Researcher: The target is a DUF982 domain-containing protein from Mesorhizobium, possibly a single domain of it. The site is mostly helical, and the binder is a nanobody.

Target sequence: MAKRTWFYPEVRLLLGRERINVNSLEQAAQILMSDDWPLHDRTCEHAAEMLVKALLGDVDVVEARRAFEAAAKEARILVR

Starting nanobody: QVQLQESGGGLVQAGGSLRLSCTASGRTFIILRMGWFRQAPGKEREFVATVRWFNGRTDYADSVKGRFTISRDNAKNTVYLQMNSLKPEDTAVYYCAAANTLEGNTPESFDYWGQGTQVTVSS

Structure prediction before any mutation:
């Protein structure tokens, strides 16, 4: 059975001067793993694992979103 | 979901160098690290080197430290293994591997495998 790959509410980022609204596991993984992500620390590594596990169906989408949001907050790009 | 293709193997004299390449295709955004293993005849597959996808952290087997260098080119979904100062005991089939996880240097911790490329080091 295919697992849900989207989440709500979206995670809102300010990446440089660009506002980005993220509501899918794939988009989150792509942005987090990109060179544009400002801080690749341990919180970022945890978020990457959670996003990949959720994409593989091993973790709930909500838990992966929480980890992604925490990585965005740690990188100081989370917008509320 | 993920396909891995090795290249660069061959025959080389002791003291020589080779560079192996491995290109990933398919769902590459689920790959968190890539690496190399090798298997000599009659032996078990053994860890050689890994590199993490986005922070570049590397790890090496003790037997290859200082002689082999793993690197990656994210734009090409490719990892390289530069092998210098080759010895006859480096003779093996070299396998590219990729994982959905960040930890583990055993064959069981890797999820995707290439078909292997032969490296033969003559004395």
């Amino acid at each position: 059975m295919a697992k849900r790959t989207w989440f709500y509410p979206e995670v809102r980022l300010l990446l440089g001067r660009e506002r980005i609204n993220v509501n899918s596991l794939e988009q989150a993984a792509q942005i987090l793993m990109s060179d544009d992500w400002p801080l690749h620390d341990r919180t970022c590594e945890h978020a990457a694992e959670m996003l990949v596990k959720a994409l593989l169906g091993d973790v709930d989408v909500v838990e992966a979103r929480r980890a992604f949001e925490a990585a965005a907050k740690e990188a100081r790009i989370l917008v509320r | 979901q993920v396909q891995l293709q090795e290249s660069g193997g061959g025959l080389v004299q002791a003291g020589g160098s080779l560079r192996l390449s491995c290109t990933a295709s398919g769902r590459t955004f689920i790959i968190l690290r890539m690496g190399w293993f090798r298997q000599a005849p009659g032996k078990e597959r053994e860890f050689v080197a890994t590199v993490r996808w986005f922070n570049g952290r590397t790890d090496y087997a003790d037997s290859v430290k200082g002689r082999f260098t793993i690197s990656r080119d994210n734009a090409k979904n490719t990892v390289y293994l530069q092998m210098n100062s080759l010895k006859p005991e480096d003779t093996a089939v070299y396998y590219c591997a990729a994982a959905n996880t960040l930890e583990g240097n055993t064959p069981e911790s890797f999820d995707y495998w290439g078909q292997g490329t032969q490296v033969t080091v003559s004395s």

How do they meet?

Modeller: All structures and outcomes here are computed predictions, not laboratory measurements. Numbering runs sequentially along each chain, without an antibody scheme.

The site mixes hydrophobic side chains with glutamates. In the binder's CDR1 loop, F29 lies against target E26 and L55, and L32 against target M33, A48, E49 and V52. In CDR2, R52 forms a salt bridge and N55 a hydrogen bond with target E45, which F54 also touches. In CDR3, N100 meets target V52 and L56, while L102 rests on target E45 and E49. Each design is made from the parent, meaning the best so far, and compared with it.

Researcher: What does F to E at position 29 do?

Modeller: Predicted binding is about the same, so the parent stays. The glutamate still touches target E26 and L55, although it brings a negative charge near E26, and binder L102 loses its backbone hydrogen bond to target E49. These contacts don't explain why the change is tolerated.

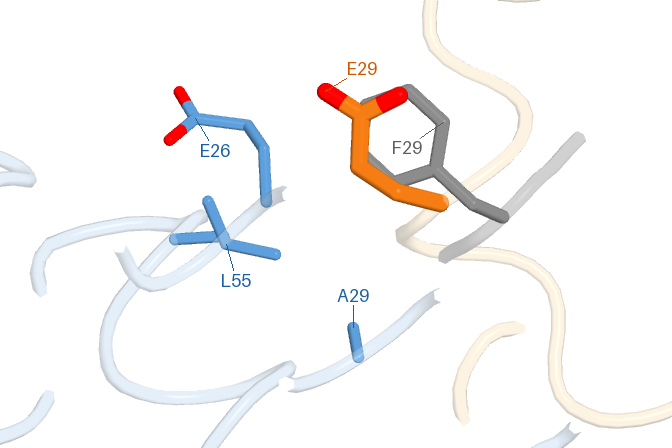
F to E at position 29, with the old side chain gray, the new one orange, and target E26, A29 and L55 blue. These views use one predicted model apiece and draw its polar contacts as dashes; the text goes by what most predictions agree on, which may be fewer bonds.

Researcher: And I to G at position 30, also in CDR1?

Modeller: Predicted binding is weaker, and the change is dropped. Isoleucine only grazes target V52, L55 and L56, and glycine keeps just the faint touch on V52. Binder L32 also loses target M33 and V52. Glycine may loosen the loop that holds this leucine in place.

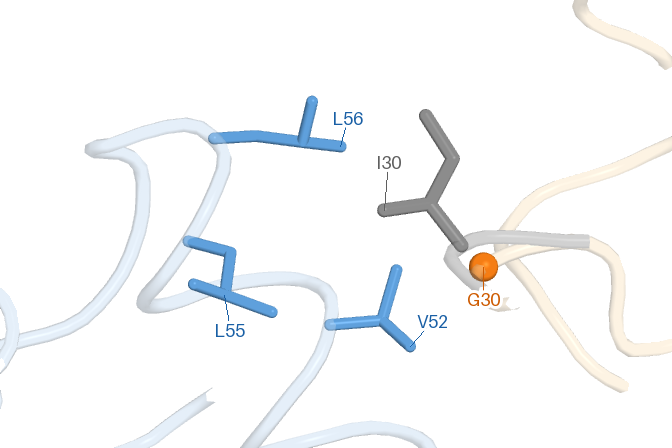
I to G at position 30, with target V52, L55 and L56.

Researcher: What about F to N at position 54, in CDR2?

Modeller: That is predicted to boost binding, and this design becomes the parent. Phenylalanine touches target M33, H40, E45 and A48, whereas asparagine keeps only H40. However, neighbouring binder W53 gains contact with target L32, H40 and C44. The smaller residue may give the tryptophan room to settle, outweighing the loss of binder L102's backbone hydrogen bond to target E49.

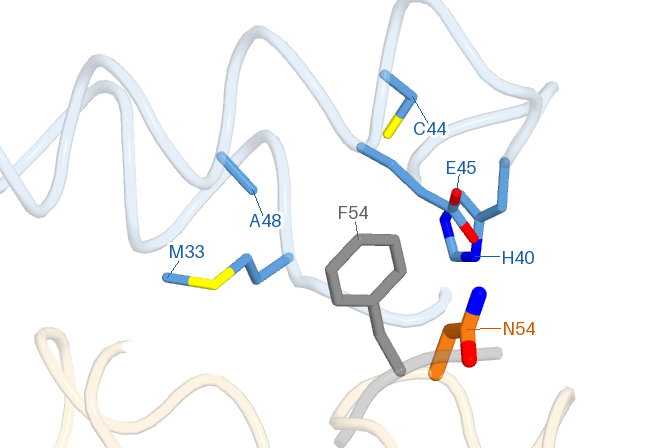
F to N at position 54, with target M33, H40, C44, E45 and A48.

Researcher: How does N to T at position 100, in CDR3, fare?

Modeller: It leaves predicted binding essentially unchanged and is not kept. In this parent, asparagine touches target L56. Threonine, which carries a methyl group, reaches V52 as well, to no evident benefit.

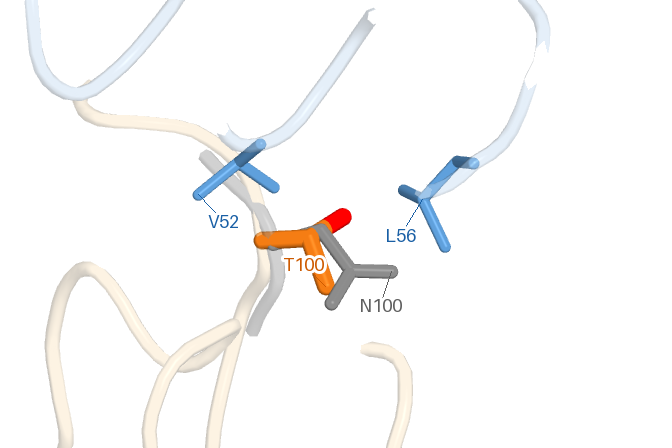
N to T at position 100, with target V52 and L56.

Researcher: What happens with I to Q at position 30?

Modeller: The change is predicted to diminish binding, so isoleucine stays. It now sits against target L55, while glutamine only skims V52, L55 and L56. A polar amide is probably a poor partner for this hydrophobic patch.

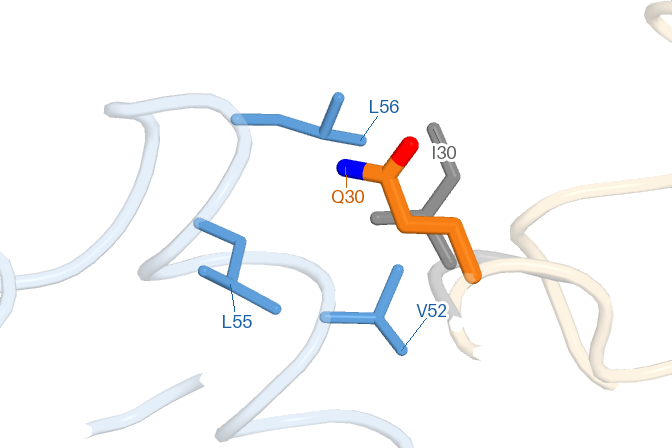
I to Q at position 30, with target V52, L55 and L56.

Researcher: And I to P at position 31, in CDR1?

Modeller: Predicted binding is much weaker, and the parent stands. Isoleucine has only marginal contact with target M33, yet with proline the binder cannot be placed reliably on the target. Proline restricts the backbone and removes an amide hydrogen, so it may distort the loop.

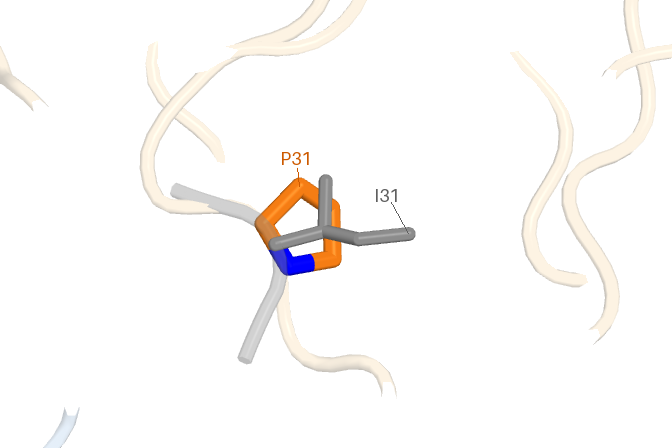
I to P at position 31, with no target residue near enough to be drawn.

Researcher: What about L to I at position 32 together with L to Y at position 102?

Modeller: The pair is predicted to diminish binding sharply, and neither is kept. In the parent, binder L32 touches target M33, A48, E49 and V52, and binder L102 touches target E45 and E49. The new design has no dependable modelled arrangement, so this result cannot apportion the loss between CDR1 and CDR3.

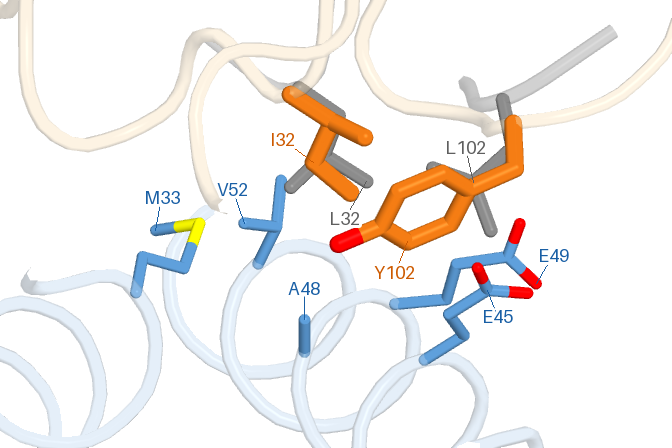
L to I at position 32 and L to Y at position 102, with target M33, E45, A48, E49 and V52.

Researcher: What does W to T at position 53, in CDR2, do?

Modeller: Predicted binding is far weaker, so tryptophan remains. Its broad ring spans target L32, M33, H40, C44 and A48, while threonine scarcely reaches M33. Binder N54 trades its packing against target H40 for a backbone hydrogen bond, and binder N55 gains a hydrogen bond to target E45. Those bonds apparently cannot replace the surface the ring buries.

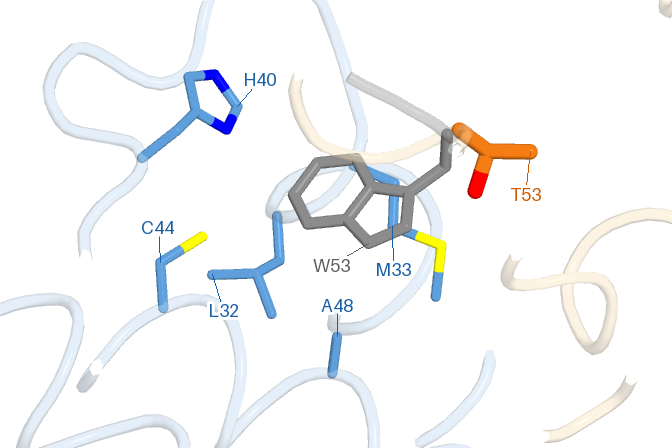
W to T at position 53, with target L32, M33, H40, C44 and A48.

Researcher: And N to K at position 100?

Modeller: With lysine, predicted binding is much weaker, and the change is discarded. Both residues touch target L56, but binder I30 loses its contact with target L55. A long, charged side chain may sit badly beside these leucines, though the contacts hardly account for so large a drop.

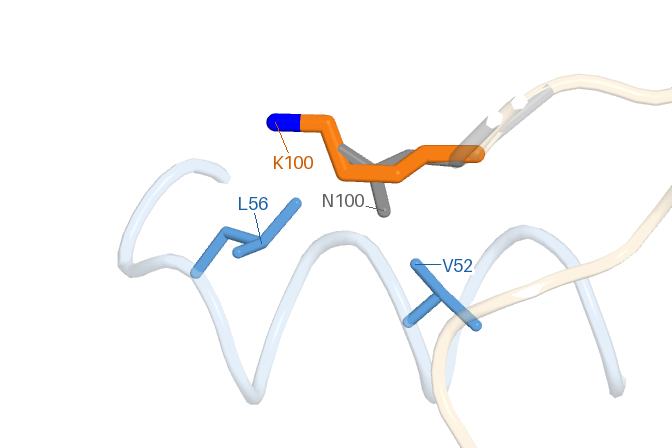
N to K at position 100, with target V52 and L56.

Researcher: How does L to I at position 32 fare alone?

Modeller: It is predicted to diminish binding, so leucine stays. Isoleucine keeps target E49 and V52 but loses M33 and A48, perhaps because it branches closer to the backbone. Binder W53 also gives up target L32 and H40, gaining contact with E45 and a hydrogen bond to the M33 backbone. The drop is smaller than for the earlier pair, suggesting that tyrosine at 102 adds a cost there.

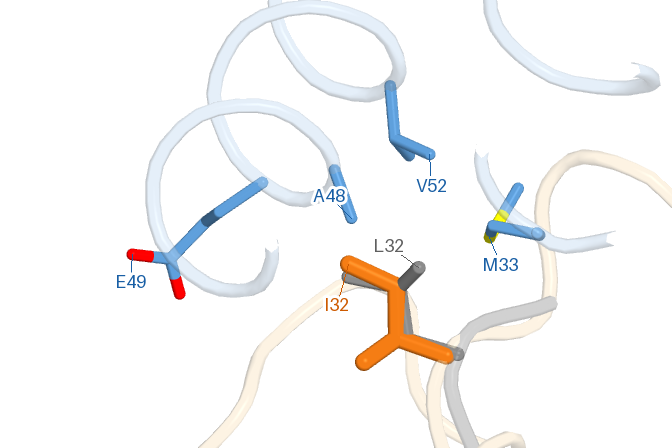
L to I at position 32, with target M33, A48, E49 and V52.

Researcher: What about F to Y at position 29?

Modeller: Predicted binding is stronger, giving a new parent with both Y29 and N54. Tyrosine retains target E26 and L55 and adds target A29 and Q30, although binder W53 loses target L32. The hydroxyl extends the ring and may suit this partly polar edge of the site, but no hydrogen bond from it is predicted.

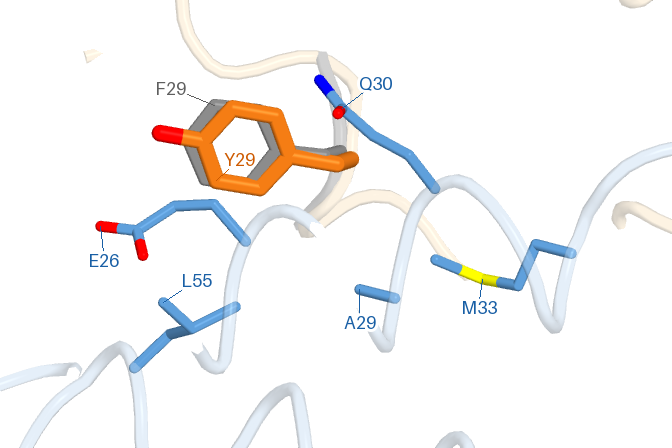
F to Y at position 29, with target E26, A29, Q30, M33 and L55.

Researcher: What happens with R to Y at position 52 plus N to I at position 100?

Modeller: Together they are predicted to diminish binding greatly, and both are dropped. Arginine's salt bridge to target E45 gives way to a glancing contact from tyrosine. At 100, asparagine touches target V52 and L56 in this parent, and isoleucine only L56.

Elsewhere, binder I30 loses target L55 and binder W53 loses target C44 and A48, while binder N54 gains contact with target M33 and hydrogen bonds to H40. Losing the charge pair is a plausible cause, but neither change is tested alone.

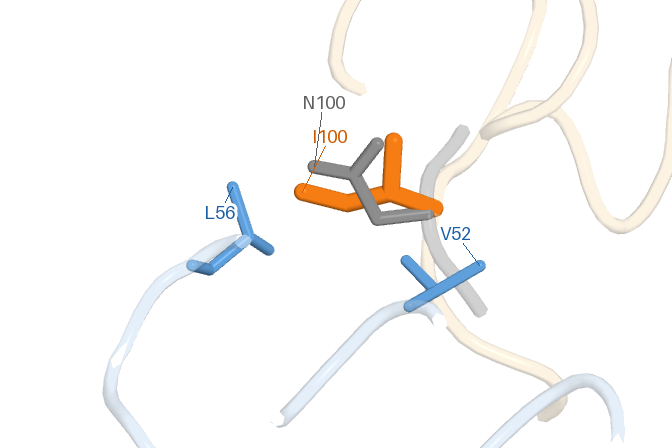
N to I at position 100, with target V52 and L56.

Researcher: And I to L at position 30 plus N to V at position 54?

Modeller: This pair is predicted to boost binding, and both changes enter the parent. Leucine extends isoleucine's contact with target L55 to L56. Valine gives up asparagine's hydrogen bond to target E45 but keeps H40 and also lies against C44 and E45. Binder N55 gains a hydrogen bond to target E45, while binder W53 loses target C44 and A48. Better nonpolar packing may explain the gain, though neither change can be credited separately.

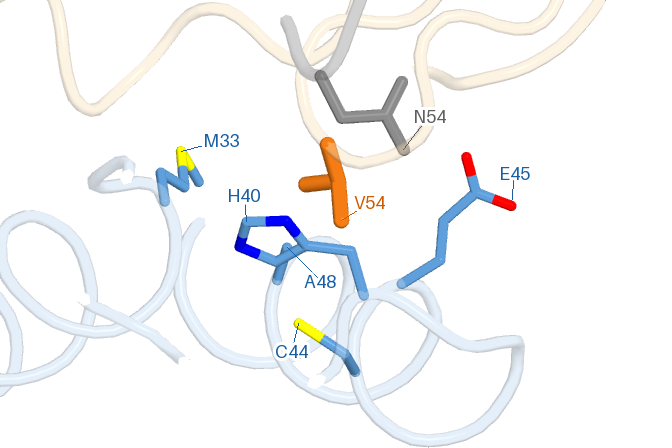
N to V at position 54, with target M33, H40, C44, E45 and A48.

Researcher: What does L to V at position 32 do?

Modeller: Predicted binding is weaker, so leucine is retained. Valine keeps target A48 and V52 but loses E49, probably because it is shorter. Binder N100 gains target V52 and binder L102 regains its backbone hydrogen bond to target E49, apparently without making up the difference.

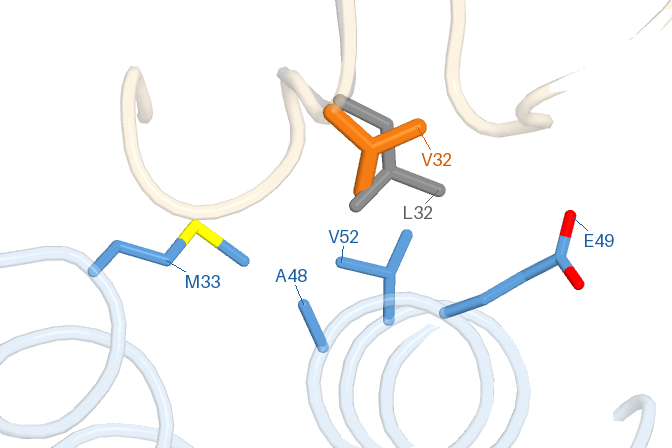
L to V at position 32, with target M33, A48, E49 and V52.

Researcher: How does N to T at position 100 fare in this parent?

Modeller: Predicted binding again holds roughly steady, and asparagine stays. As before, threonine adds target V52 to the existing L56 contact, so an extra contact need not mean a better design.

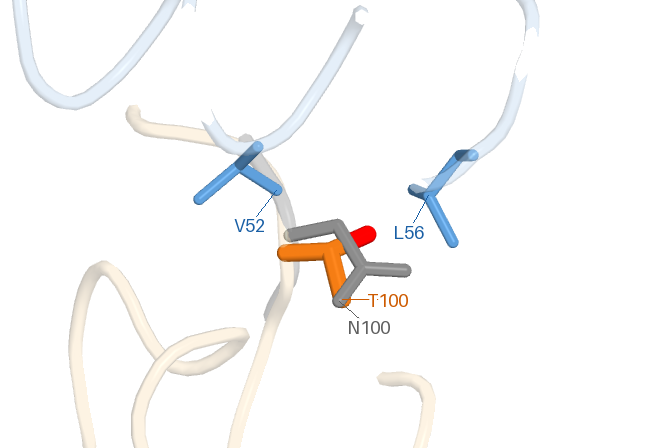
N to T at position 100, shown beside target V52 and L56.

Researcher: What about L to Q at position 30 with L to F at position 32?

Modeller: Predicted binding is far weaker, and neither change is kept. In the parent, binder L30 covers target L55 and L56, and binder L32 covers target A48, E49 and V52. The new design's placement is too uncertain to assign contacts. Glutamine may again mismatch the hydrophobic patch, and phenylalanine may be too bulky, but their effects cannot be separated.

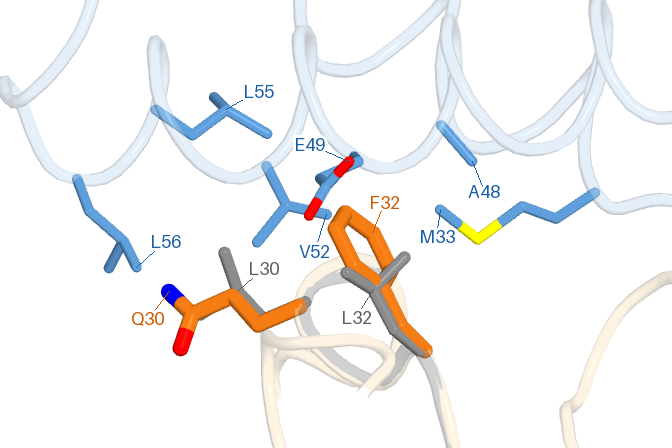
L to Q at position 30 and L to F at position 32, laid onto the parent's pose, with target M33, A48, E49, V52, L55 and L56.

Researcher: Which design is best overall?

Modeller: The one carrying F to Y at position 29, I to L at position 30 and F to V at position 54, reached by way of asparagine. Its predicted binding is much stronger than the starting nanobody's, and its interface is modelled with confidence.

Final nanobody: QVQLQESGGGLVQAGGSLRLSCTASGRTYLILRMGWFRQAPGKEREFVATVRWVNGRTDYADSVKGRFTISRDNAKNTVYLQMNSLKPEDTAVYYCAAANTLEGNTPESFDYWGQGTQVTVSS

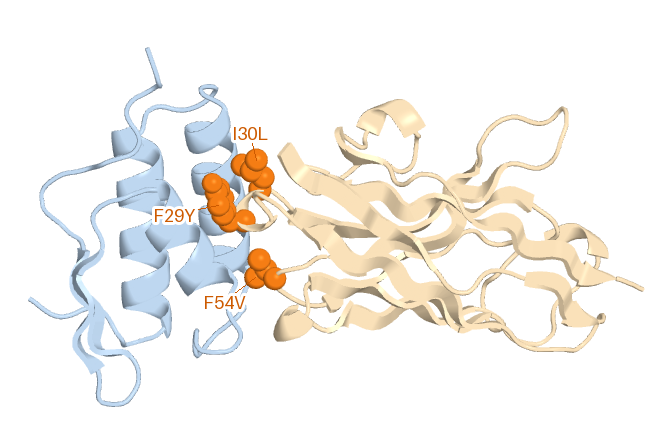
The whole final complex, with the target pale blue, the binder pale orange and side chains that differ from the start as orange spheres.

Researcher: So what does this target want from a binder?

Modeller: In CDR1, the predictions favor tyrosine at 29 against target E26, Q30 and L55, and a hydrophobic side chain such as leucine at 30 against target L55 and L56. At 32 they favor leucine against target A48, E49 and V52, even over isoleucine or valine.

In CDR2, they favor R52 and N55 as charged and hydrogen-bonding partners for target E45, and a compact residue at 54 beside target H40. Tryptophan at 53 is strongly preferred to threonine where tested, although it is not among the final design's main contacts. In CDR3, L102 lies along target E45 and E49, and a small neutral residue, asparagine or threonine, suits position 100 beside target L56.

The predictions argue against glycine or glutamine at 30, proline at 31 and lysine at 100. Phenylalanine at 32, tyrosine at 52 or 102, and isoleucine at 100 also call for caution, though each appears only in a paired change.